# Designing a Nanobody Against a Phosphopantetheine Attachment Domain

The target, a phosphopantetheine attachment site from Roseobacteraceae: MADTAQLAEKILEFLRDEIDDEDVALDAQTALFSDGLIDSFAMAGLIEFLEEETGKTIAQSDVVLENFDSIEKIVAFLSQD

The starting nanobody: QVQLQESGGGLVQAGGSLRLSCAASGTDRIIYVTGWYRQAPGKERELVAGIDVFGKADYADSVKGRFTISRDNAKNTVYLQMNSLKPEDTAVYYCAVATSSAGRPYRNMDYWGQGTQVTVSS

Backbone model:
């Protein structure tokens, strides 16, 4: 239901609060977990936020780097079906 | 509700090996981190090794190079391979999982197993 551009912006805002480092360049392609910008506890917070924002349930099998290692991957994952 | 079942403990001579297993069931929640902890009599429980949802492992300095944590996603099971065991490794070993963002890494785990005894004789 959420506009993909709006979702991307909300994710970006969440990540800027989480990282709290103005020197980090963060865009839609920035590797989040694999480059060490966030850890798995921060990923848990992000997923909780995403479930709230979208009303979707994210399964254990969905939590892979292919779906969650950048904003553009997360939006693509949450926009399918 | 997550339920954790440890197995693989026992008695072993120094220099030997054991493999501990932590099988998770009832998993309607995402497990973000699994940790192995140990507690010897009269000591505080300590983190031994942890593995996150993406497979990144962390180890206590005292076990680095001797212990290996791994995960089998198909069986929803986390293993701790313990090689070159020493008498000071004797403890009850617990697995625990985090299913939420609450707390700091490895300090506020959400679900705990009942523990399995490892005894290393000299």
């Amino acid at each position: 239901m959420a506009d993909t551009a709006q979702l991307a912006e909300k994710i970006l805002e969440f990540l800027r609060d989480e990282i709290d480092d103005e020197d980090v360049a963060l865009d839609a392609q920035t590797a989040l977990f694999s480059d060490g910008l966030i850890d798995s506890f921060a990923m848990a917070g992000l997923i909780e936020f995403l479930e709230e924002e979208t009303g979707k349930t994210i399964a254990q099998s969905d939590v892979v780097l292919e779906n969650f290692d950048s904003i553009e991957k997360i939006v693509a994952f949450l926009s399918q079906d | 509700q997550v339920q954790l079942q440890e197995s693989g403990g026992g008695l072993v001579q120094a220099g030997g090996s054991l493999r501990l297993s932590c099988a998770a069931s009832g998993t309607d929640r995402i497990i973000y981190v699994t940790g192995w902890y140990r507690q010897a009599p009269g000591k505080e429980r300590e983190l031994v090794a942890g593995i996150d949802v993406f497979g990144k492992a962390d180890y206590a300095d005292s076990v680095k190079g001797r212990f290996t944590i791994s995960r089998d996603n198909a069986k929803n099971t986390v293993y701790l391979q313990m090689n070159s065991l020493k008498p000071e490794d004797t403890a009850v070993y617990y697995c625990a999982v985090a299913t939420s963002s609450a707390g700091r890494p490895y300090r506020n785990m959400d679900y705990w197993g009942q523990g399995t005894q490892v005894t290393v004789s000299s």

The site is largely helical and hydrophobic. Target residues Ser40, Phe41, Met43, Ala44, Ile47, Glu48, Gln60, Ser61, Leu65 and Phe68 lie in helices, while Phe33, Ile58, Ala59, Val63 and Val64 lie in loops. The nanobody initially meets it with Ile30 through Val33 of CDR1, Asp52 through Phe54 of CDR2, and Ala98 and Pro105 of CDR3. Numbering runs sequentially along each chain and follows no antibody scheme.

Every structure and every effect on binding described here is computed, not measured. Mutations are always in the nanobody, and each mutant is made from and compared with the best design so far, called the current lead.

## 1. I30L/G103Y

Ile30 in CDR1 rests against the target's Ile58, Ala59, Gln60 and Val63, while Gly103 in CDR3 grazes target Phe41. The pair is predicted to be harmful and is dropped. Leu30 keeps Gln60 and Val63 but trades Ile58 and Ala59 for Ile47, and Tyr103 adds little despite its size. Leucine's different branching may fit less well, though either mutation could be responsible.

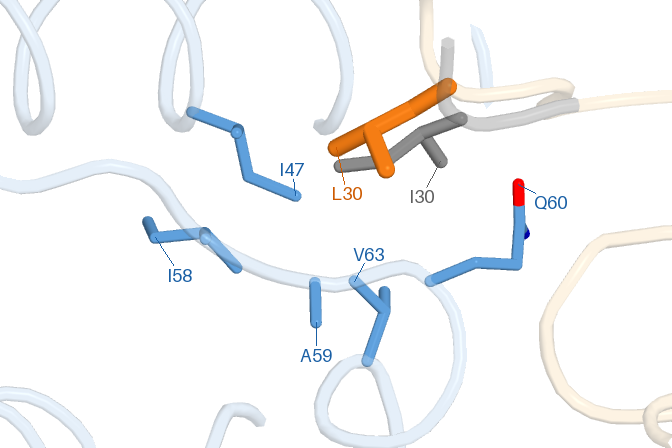
I30L beside target Ile47, Ile58, Ala59, Gln60 and Val63, with the old side chain gray, the new one orange and target residues blue. Dashes in these pictures mark polar contacts in a single prediction; the text follows the consensus of the predictions, so the two can differ.

## 2. R29Y/V53I

Arg29 in CDR1 only brushes target Gln60, and Val53 in CDR2 sits against target Val63. This mutant comes out ahead in the prediction and becomes the current lead. Tyr29 stays peripheral, but Ile53 reaches Gln60 as well as Val63, and the binder's Arg104 gains contact with target Ala42. Isoleucine's extra carbon plausibly fills spare room, although neither mutation is tested alone.

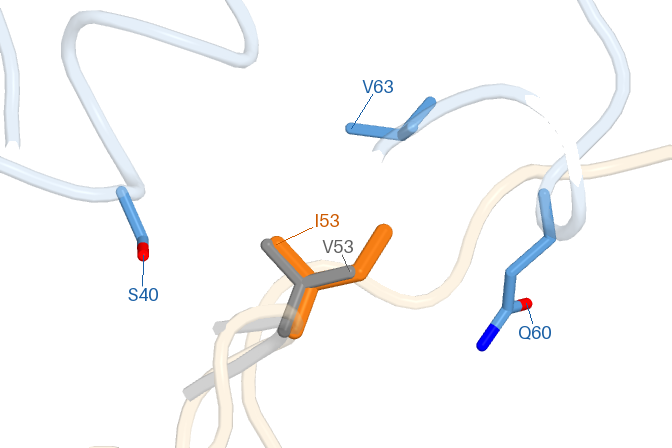
V53I with target Ser40, Gln60 and Val63.

## 3. I30V/S101Y

Ile30 still lies along target Ile58, Ala59, Gln60 and Val63, and Ser101 in CDR3 skims target Phe41, Ala44, Gly45 and Glu48. The mutant is expected to be a much weaker binder and is discarded. It cannot be placed reliably on the target, so its contacts are unknown. Valine may underfill its space, or tyrosine may crowd the helix.

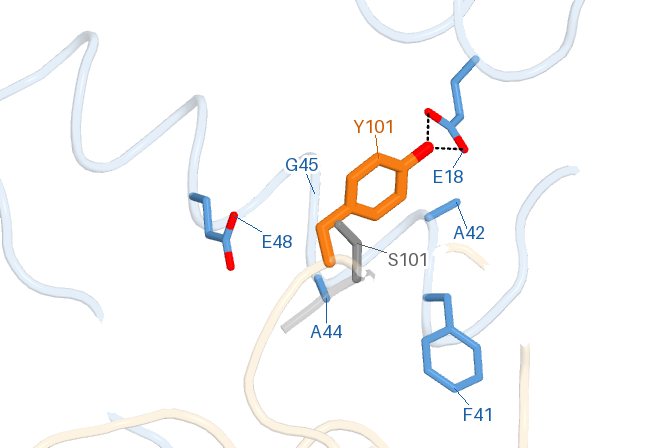
S101Y with target Glu18, Phe41, Ala42, Ala44, Gly45 and Glu48.

## 4. Y29L/R104L

Tyr29 has only a glancing contact with target Gln60. Arg104 in CDR3 forms salt bridges with target Glu18 and Asp39 and leans on Phe41 and Ala42. The calculation strongly disfavors the pair, and the lead stands. No dependable binding arrangement emerges. Leucine cannot pair with acidic side chains, which may matter in this pose, but Y29L could also contribute.

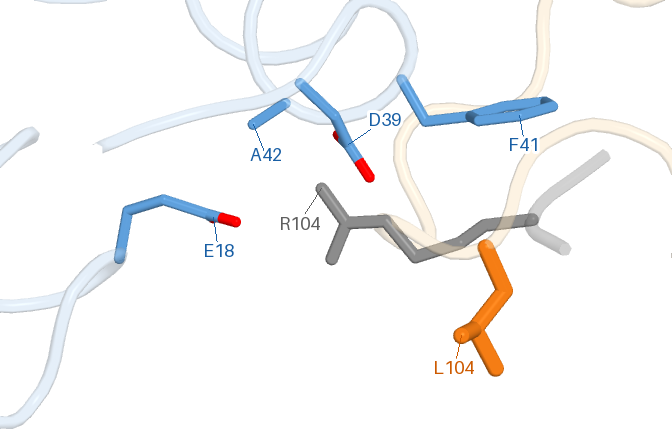
R104L, laid onto the earlier design's pose, with target Glu18, Asp39, Phe41 and Ala42.

## 5. Y29K

Tyr29, at the fringe of the interface near target Gln60, now changes alone. The mutation is predicted to be harmless but no improvement, so tyrosine stays. Lys29 makes the same marginal contact. With no acidic partner engaged in this pose, a positive charge apparently has little to offer.

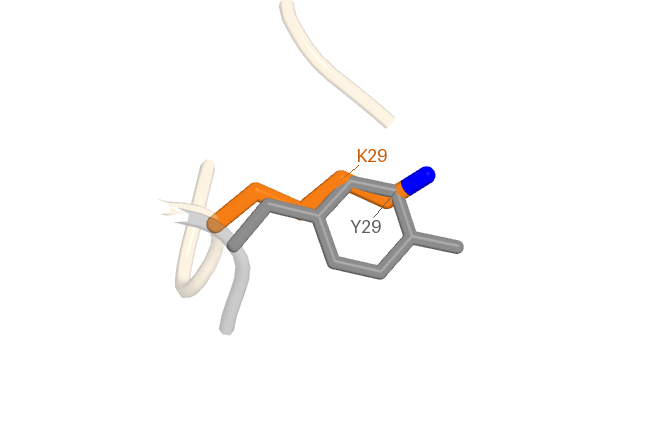
Y29K, with no target residue close enough to be drawn.

## 6. F54Y

Phe54 in CDR2 nestles among the target's Phe33, Met43, Val63, Val64 and Leu65. The tyrosine mutant is predicted to bind far more weakly and is rejected. Tyr54 loses Met43, and the binder's Arg104 loses its Asp39 salt bridge and Ala42 contact, although Ser101 gains contact with target Ala44 and a hydrogen bond to Glu48. The hydroxyl probably suits this hydrophobic pocket poorly, since burying a polar group without a partner is costly.

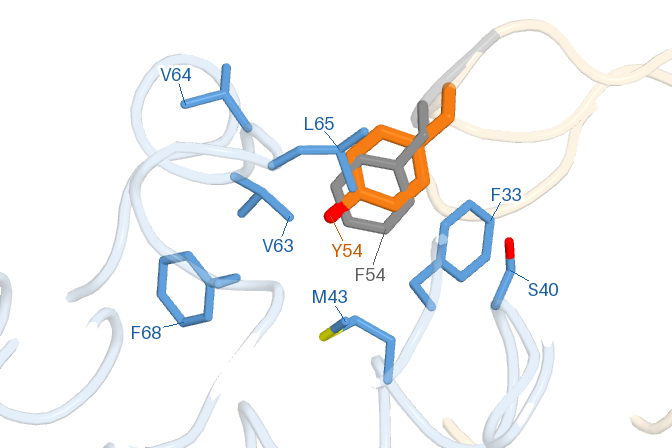
F54Y among target Phe33, Met43, Val63, Val64, Leu65 and Phe68.

## 7. I31S

Ile31 in CDR1 makes a backbone hydrogen bond to target Gln60. Serine comes out far behind in the prediction, and isoleucine is kept. The model finds no trustworthy pose. Serine has the same backbone atoms, so the contact alone does not explain this result; the bulky, branched isoleucine may help shape the loop.

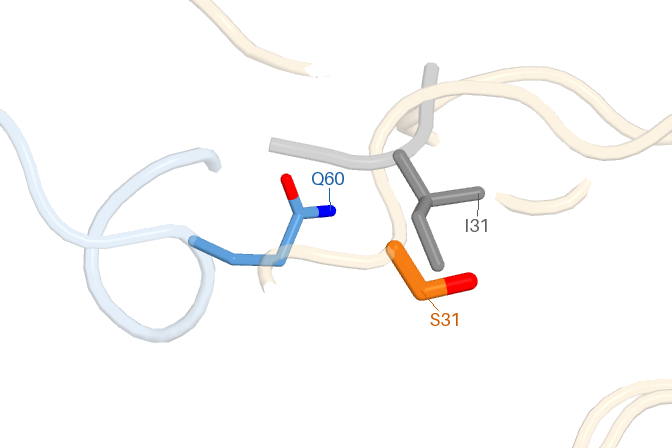
I31S beside target Gln60.

## 8. I31A/Y106V

Ile31, with its backbone bond to target Gln60, changes together with Tyr106 in CDR3, which lies against target Phe41. The mutant is expected to be a weaker binder and is set aside. Ala31 preserves the bond, but Val106 has no lasting contact and the pose shifts. Binder Ile53 gains target Ser40 and Met43, while Ile30 loses Ile58 and Ala59, and Tyr32 loses Ile47. Reduced loop support or lost aromatic contact could each be the cause.

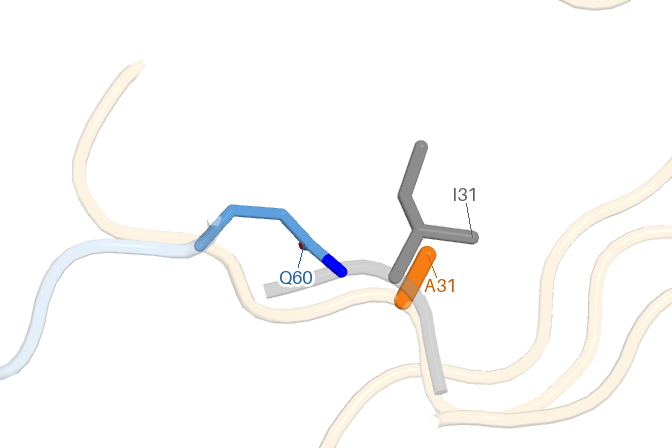
I31A beside target Gln60.

## 9. Y32P/R104Y

Tyr32 in CDR1 covers target Ala44 and Ile47, and Arg104 holds its salt bridges to target Glu18 and Asp39. The calculation favors this mutant, making it the current lead.

The nanobody settles into a shifted pose. Pro32 fits against target Ser40, Phe41 and Ala44, while Tyr104 makes no consistent contact. Binder Ile53 gains target Phe33 and Ser40, including a backbone hydrogen bond to Ser40. In exchange, Ile30 leaves Ile58 and Ala59, and Ile31 loses its bond to Gln60. Compact, rigid proline may allow a closer approach to the helix, though the two mutations are not separated here. The salt bridges are evidently dispensable in this arrangement.

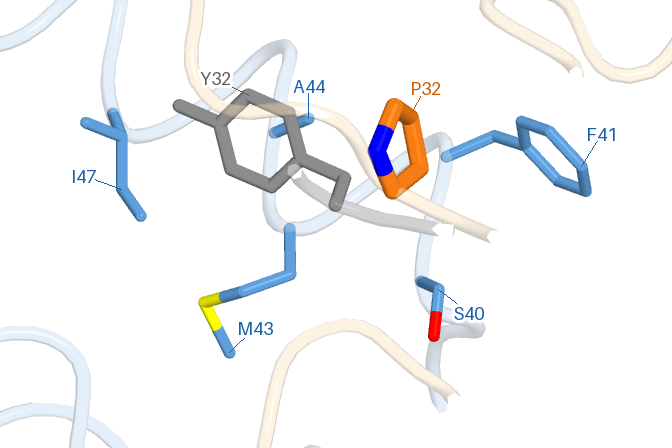
Y32P with target Ser40, Phe41, Met43, Ala44 and Ile47.

## 10. Y29K

In the shifted pose, Tyr29 rests against target Glu48. The lysine mutant is predicted to bind more tightly and takes over as the current lead. Lys29 keeps that contact and adds a salt bridge to Glu48. The same mutation was neutral in mutant 5, probably because the charge had no partner then. A substitution's value depends on the pose around it.

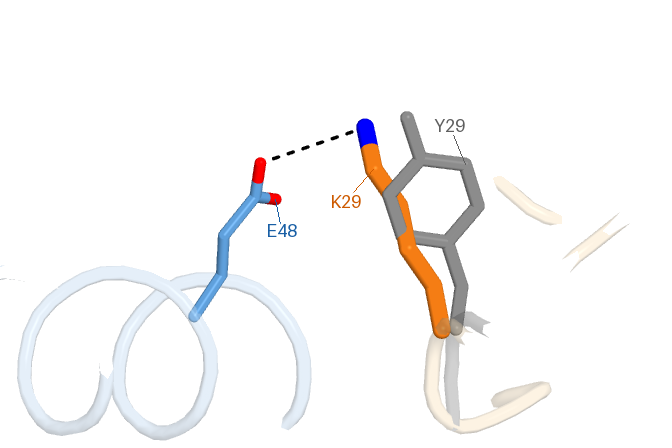
Y29K beside target Glu48.

## 11. F54L/S100R

Phe54 now contacts target Phe68 along with Phe33, Met43, Val63, Val64 and Leu65, while Ser100 in CDR3 just brushes target Phe41. The pair is predicted to be harmful and is not kept. Leu54 no longer reaches Met43 or Phe68, and Arg100 remains marginal. An underfilled pocket is a likely explanation, though both mutations are in play.

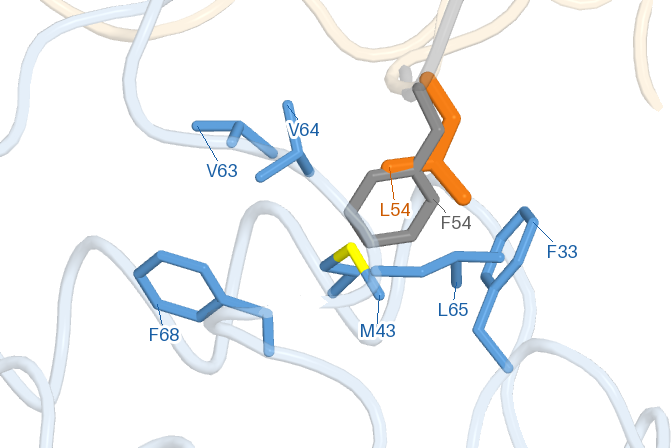
F54L among target Phe33, Met43, Val63, Val64, Leu65 and Phe68.

## 12. G103S

Gly103 has no persistent contact with the target. Serine leaves predicted binding about the same, and the lead is unchanged. Ser103 grazes target Phe41, and binder Ile53 loses a backbone hydrogen bond to target Gln60. This part of CDR3 seems to have room for a small side chain but little use for one.

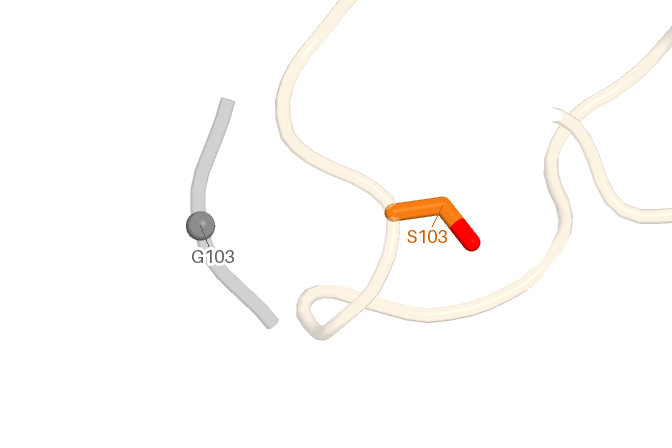
G103S, with the old binder laid onto the new pose and no target residue close enough to be drawn.

## 13. T99V/N108G

In CDR3, Thr99 lightly touches target Phe41, and Asn108 makes no regular contact. The pair comes out level in the prediction and is not adopted. Val99 and Gly108 stay just as peripheral, which probably explains the tolerance. Elsewhere, binder Asp52 gains target Phe33, and Ile53 loses its backbone bond to Gln60.

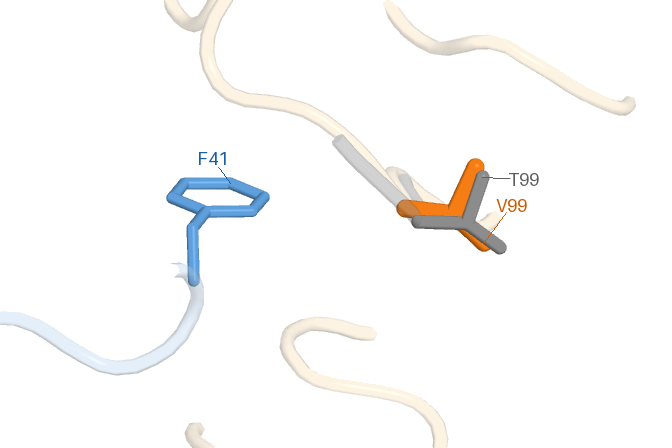
T99V beside target Phe41.

## 14. P32Y

Pro32, seated against target Ser40, Phe41 and Ala44, returns to tyrosine. The reversion is strongly disfavored by the calculation, so proline remains. Tyr32 goes back to Ala44 and Ile47, and older contacts reappear, including binder Ile30 with target Ile58 and the Ile31 bond to Gln60. However, Lys29 loses its Glu48 salt bridge and Ile30 loses Val63. This single mutation isolates proline's value in the current lead, where it appears to support the pose that lets lysine reach its partner.

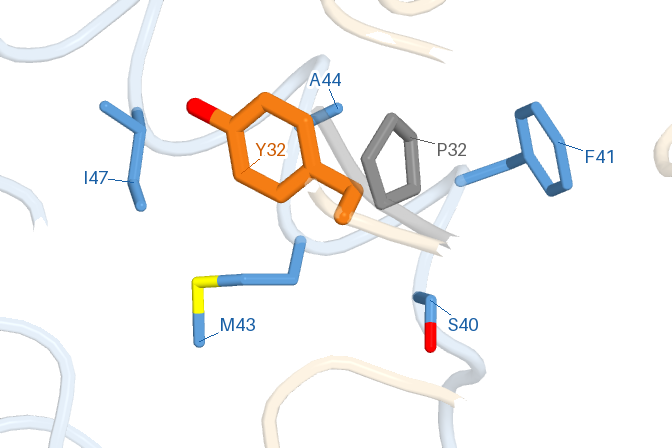
P32Y with target Ser40, Phe41, Met43, Ala44 and Ile47.

## 15. P32Y/D52L

The same replacement of Pro32, on target Ser40, Phe41 and Ala44, is paired with a change at Asp52 in CDR2, which skims target Phe33 and Ser40. This mutant is predicted to bind much more weakly and is abandoned. Its placement is too uncertain to assign contacts. Losing proline could account for the result, so we learn only that Leu52 offers no rescue.

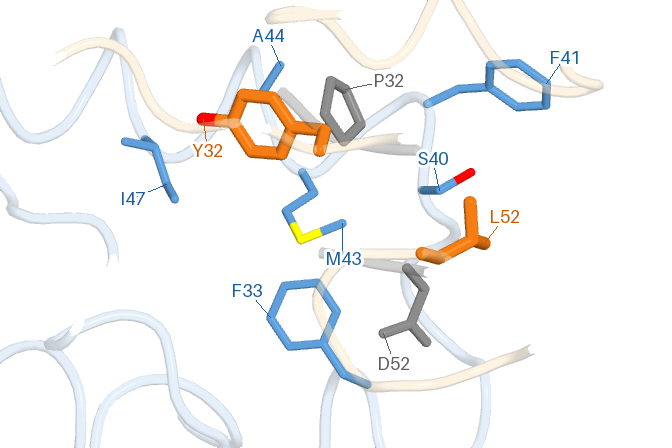
P32Y/D52L with target Phe33, Ser40, Phe41, Met43, Ala44 and Ile47.

## 16. I31Q

Ile31 now makes only a fleeting contact with target Gln60. Glutamine comes out behind in the prediction and is passed over. Gln31 is equally marginal, but binder Lys29 loses its close fit against target Glu48. As with serine, an indirect effect on the shape of CDR1 is plausible.

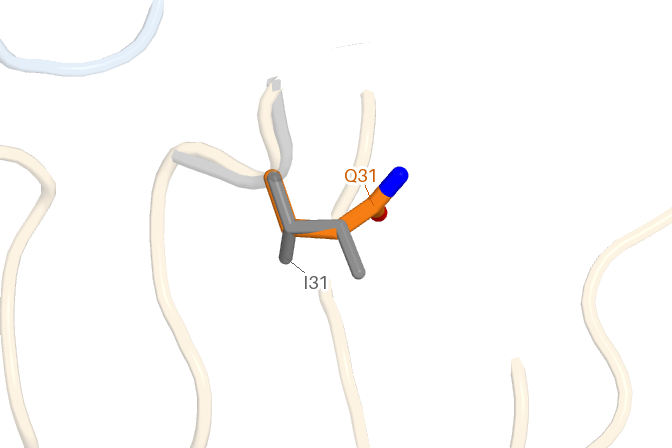
I31Q, with no target residue close enough to be drawn.

## 17. F54L

Phe54, enclosed by target Phe33, Met43, Val63, Val64, Leu65 and Phe68, now becomes leucine alone. The mutation is predicted to be very harmful, and phenylalanine stays. Leu54 again misses Met43 and Phe68, and binder Ile30 trades target Val63 for Ile47. Hydrophobicity seems insufficient without the ring's reach. The milder result of mutant 11 suggests that Arg100 offset some of the loss, though its contacts do not show how.

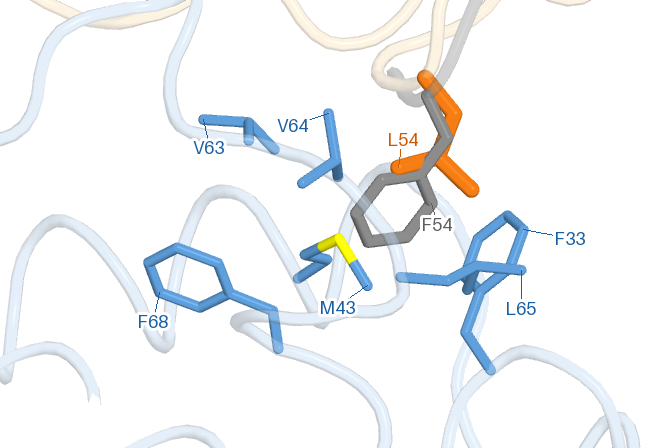
F54L with target Phe33, Met43, Val63, Val64, Leu65 and Phe68.

## 18. T99V/G103S

Thr99 lies at the edge of target Phe41, and Gly103 stands clear of the target. The calculation has no real preference, so the lead is retained. Both new side chains merely graze Phe41, and binder Ile53 again loses its backbone bond to target Gln60. That bond has now disappeared repeatedly without a clear penalty, suggesting it contributes little.

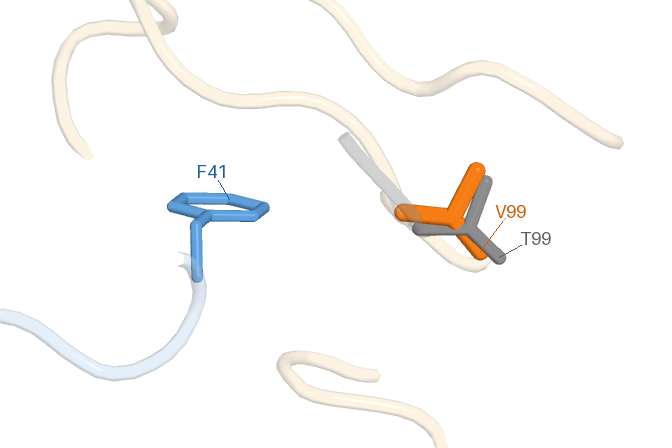
T99V next to target Phe41.

## 19. F54W/S101Y

Phe54 occupies the pocket of target Phe33, Met43, Val63, Val64, Leu65 and Phe68, and Ser101 rests on target Phe41. The mutant is expected to be a far weaker binder and is not carried forward. Trp54 and Tyr101 keep these partners, but binder Ile30 loses target Val63, and Ile53 loses Phe33 and its backbone bond to Ser40. Either larger ring may push its neighbors away from the surface.

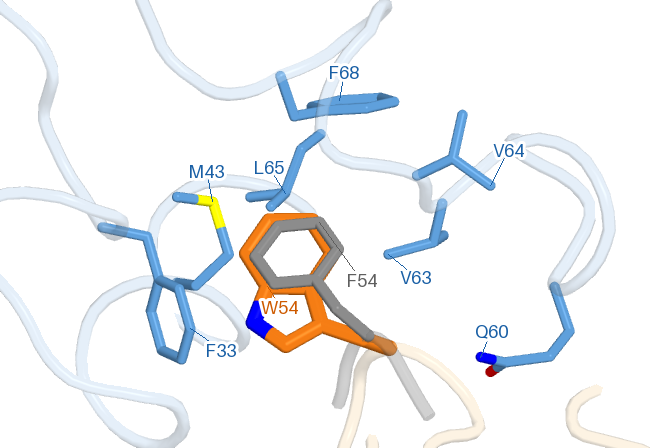
F54W among target Phe33, Met43, Gln60, Val63, Val64, Leu65 and Phe68.

## The final design and what the target wants

Mutant 10 is the best design overall. It differs from the start by R29K/Y32P/V53I/R104Y, is predicted to bind far more tightly, and has a confidently modelled interface.

Its sequence: QVQLQESGGGLVQAGGSLRLSCAASGTDKIIPVTGWYRQAPGKERELVAGIDIFGKADYADSVKGRFTISRDNAKNTVYLQMNSLKPEDTAVYYCAVATSSAGYPYRNMDYWGQGTQVTVSS

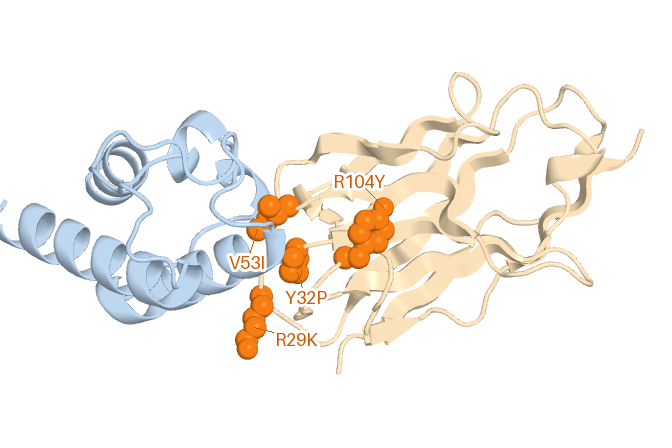
The whole final complex, with the target pale blue, the binder pale orange and the side chains that differ from the start as orange spheres.

The predictions favor an interface carried by CDR1 and CDR2. Binder position 54 wants phenylalanine, filling the pocket of target Phe33, Met43, Val63, Val64, Leu65 and Phe68. Beside it, hydrophobic Ile53 spans target Phe33, Ser40, Met43, Ala44 and Val63 and makes a backbone bond to Ser40, although its benefit was never isolated. Position 32 wants compact proline against target Ser40, Phe41 and Ala44, and in that pose position 29 benefits from lysine paired with target Glu48.

Isoleucine is best retained at binder position 30, against target Gln60 and Val63, and at 31, where it may shape the loop. Binder Val33, Ala98 and Ser101 cover target Phe41, and framework Asn73 meets target Gln60 and Ser61. The changes tried at CDR3 positions 99, 103 and 108 of this design make little predicted difference.

The calculations argue against a hydroxyl or a smaller side chain at 54, polar replacements at 31, and restoring tyrosine at 32. Tryptophan at 54 and tyrosine at 101 also warrant caution, though each was tested only alongside another mutation.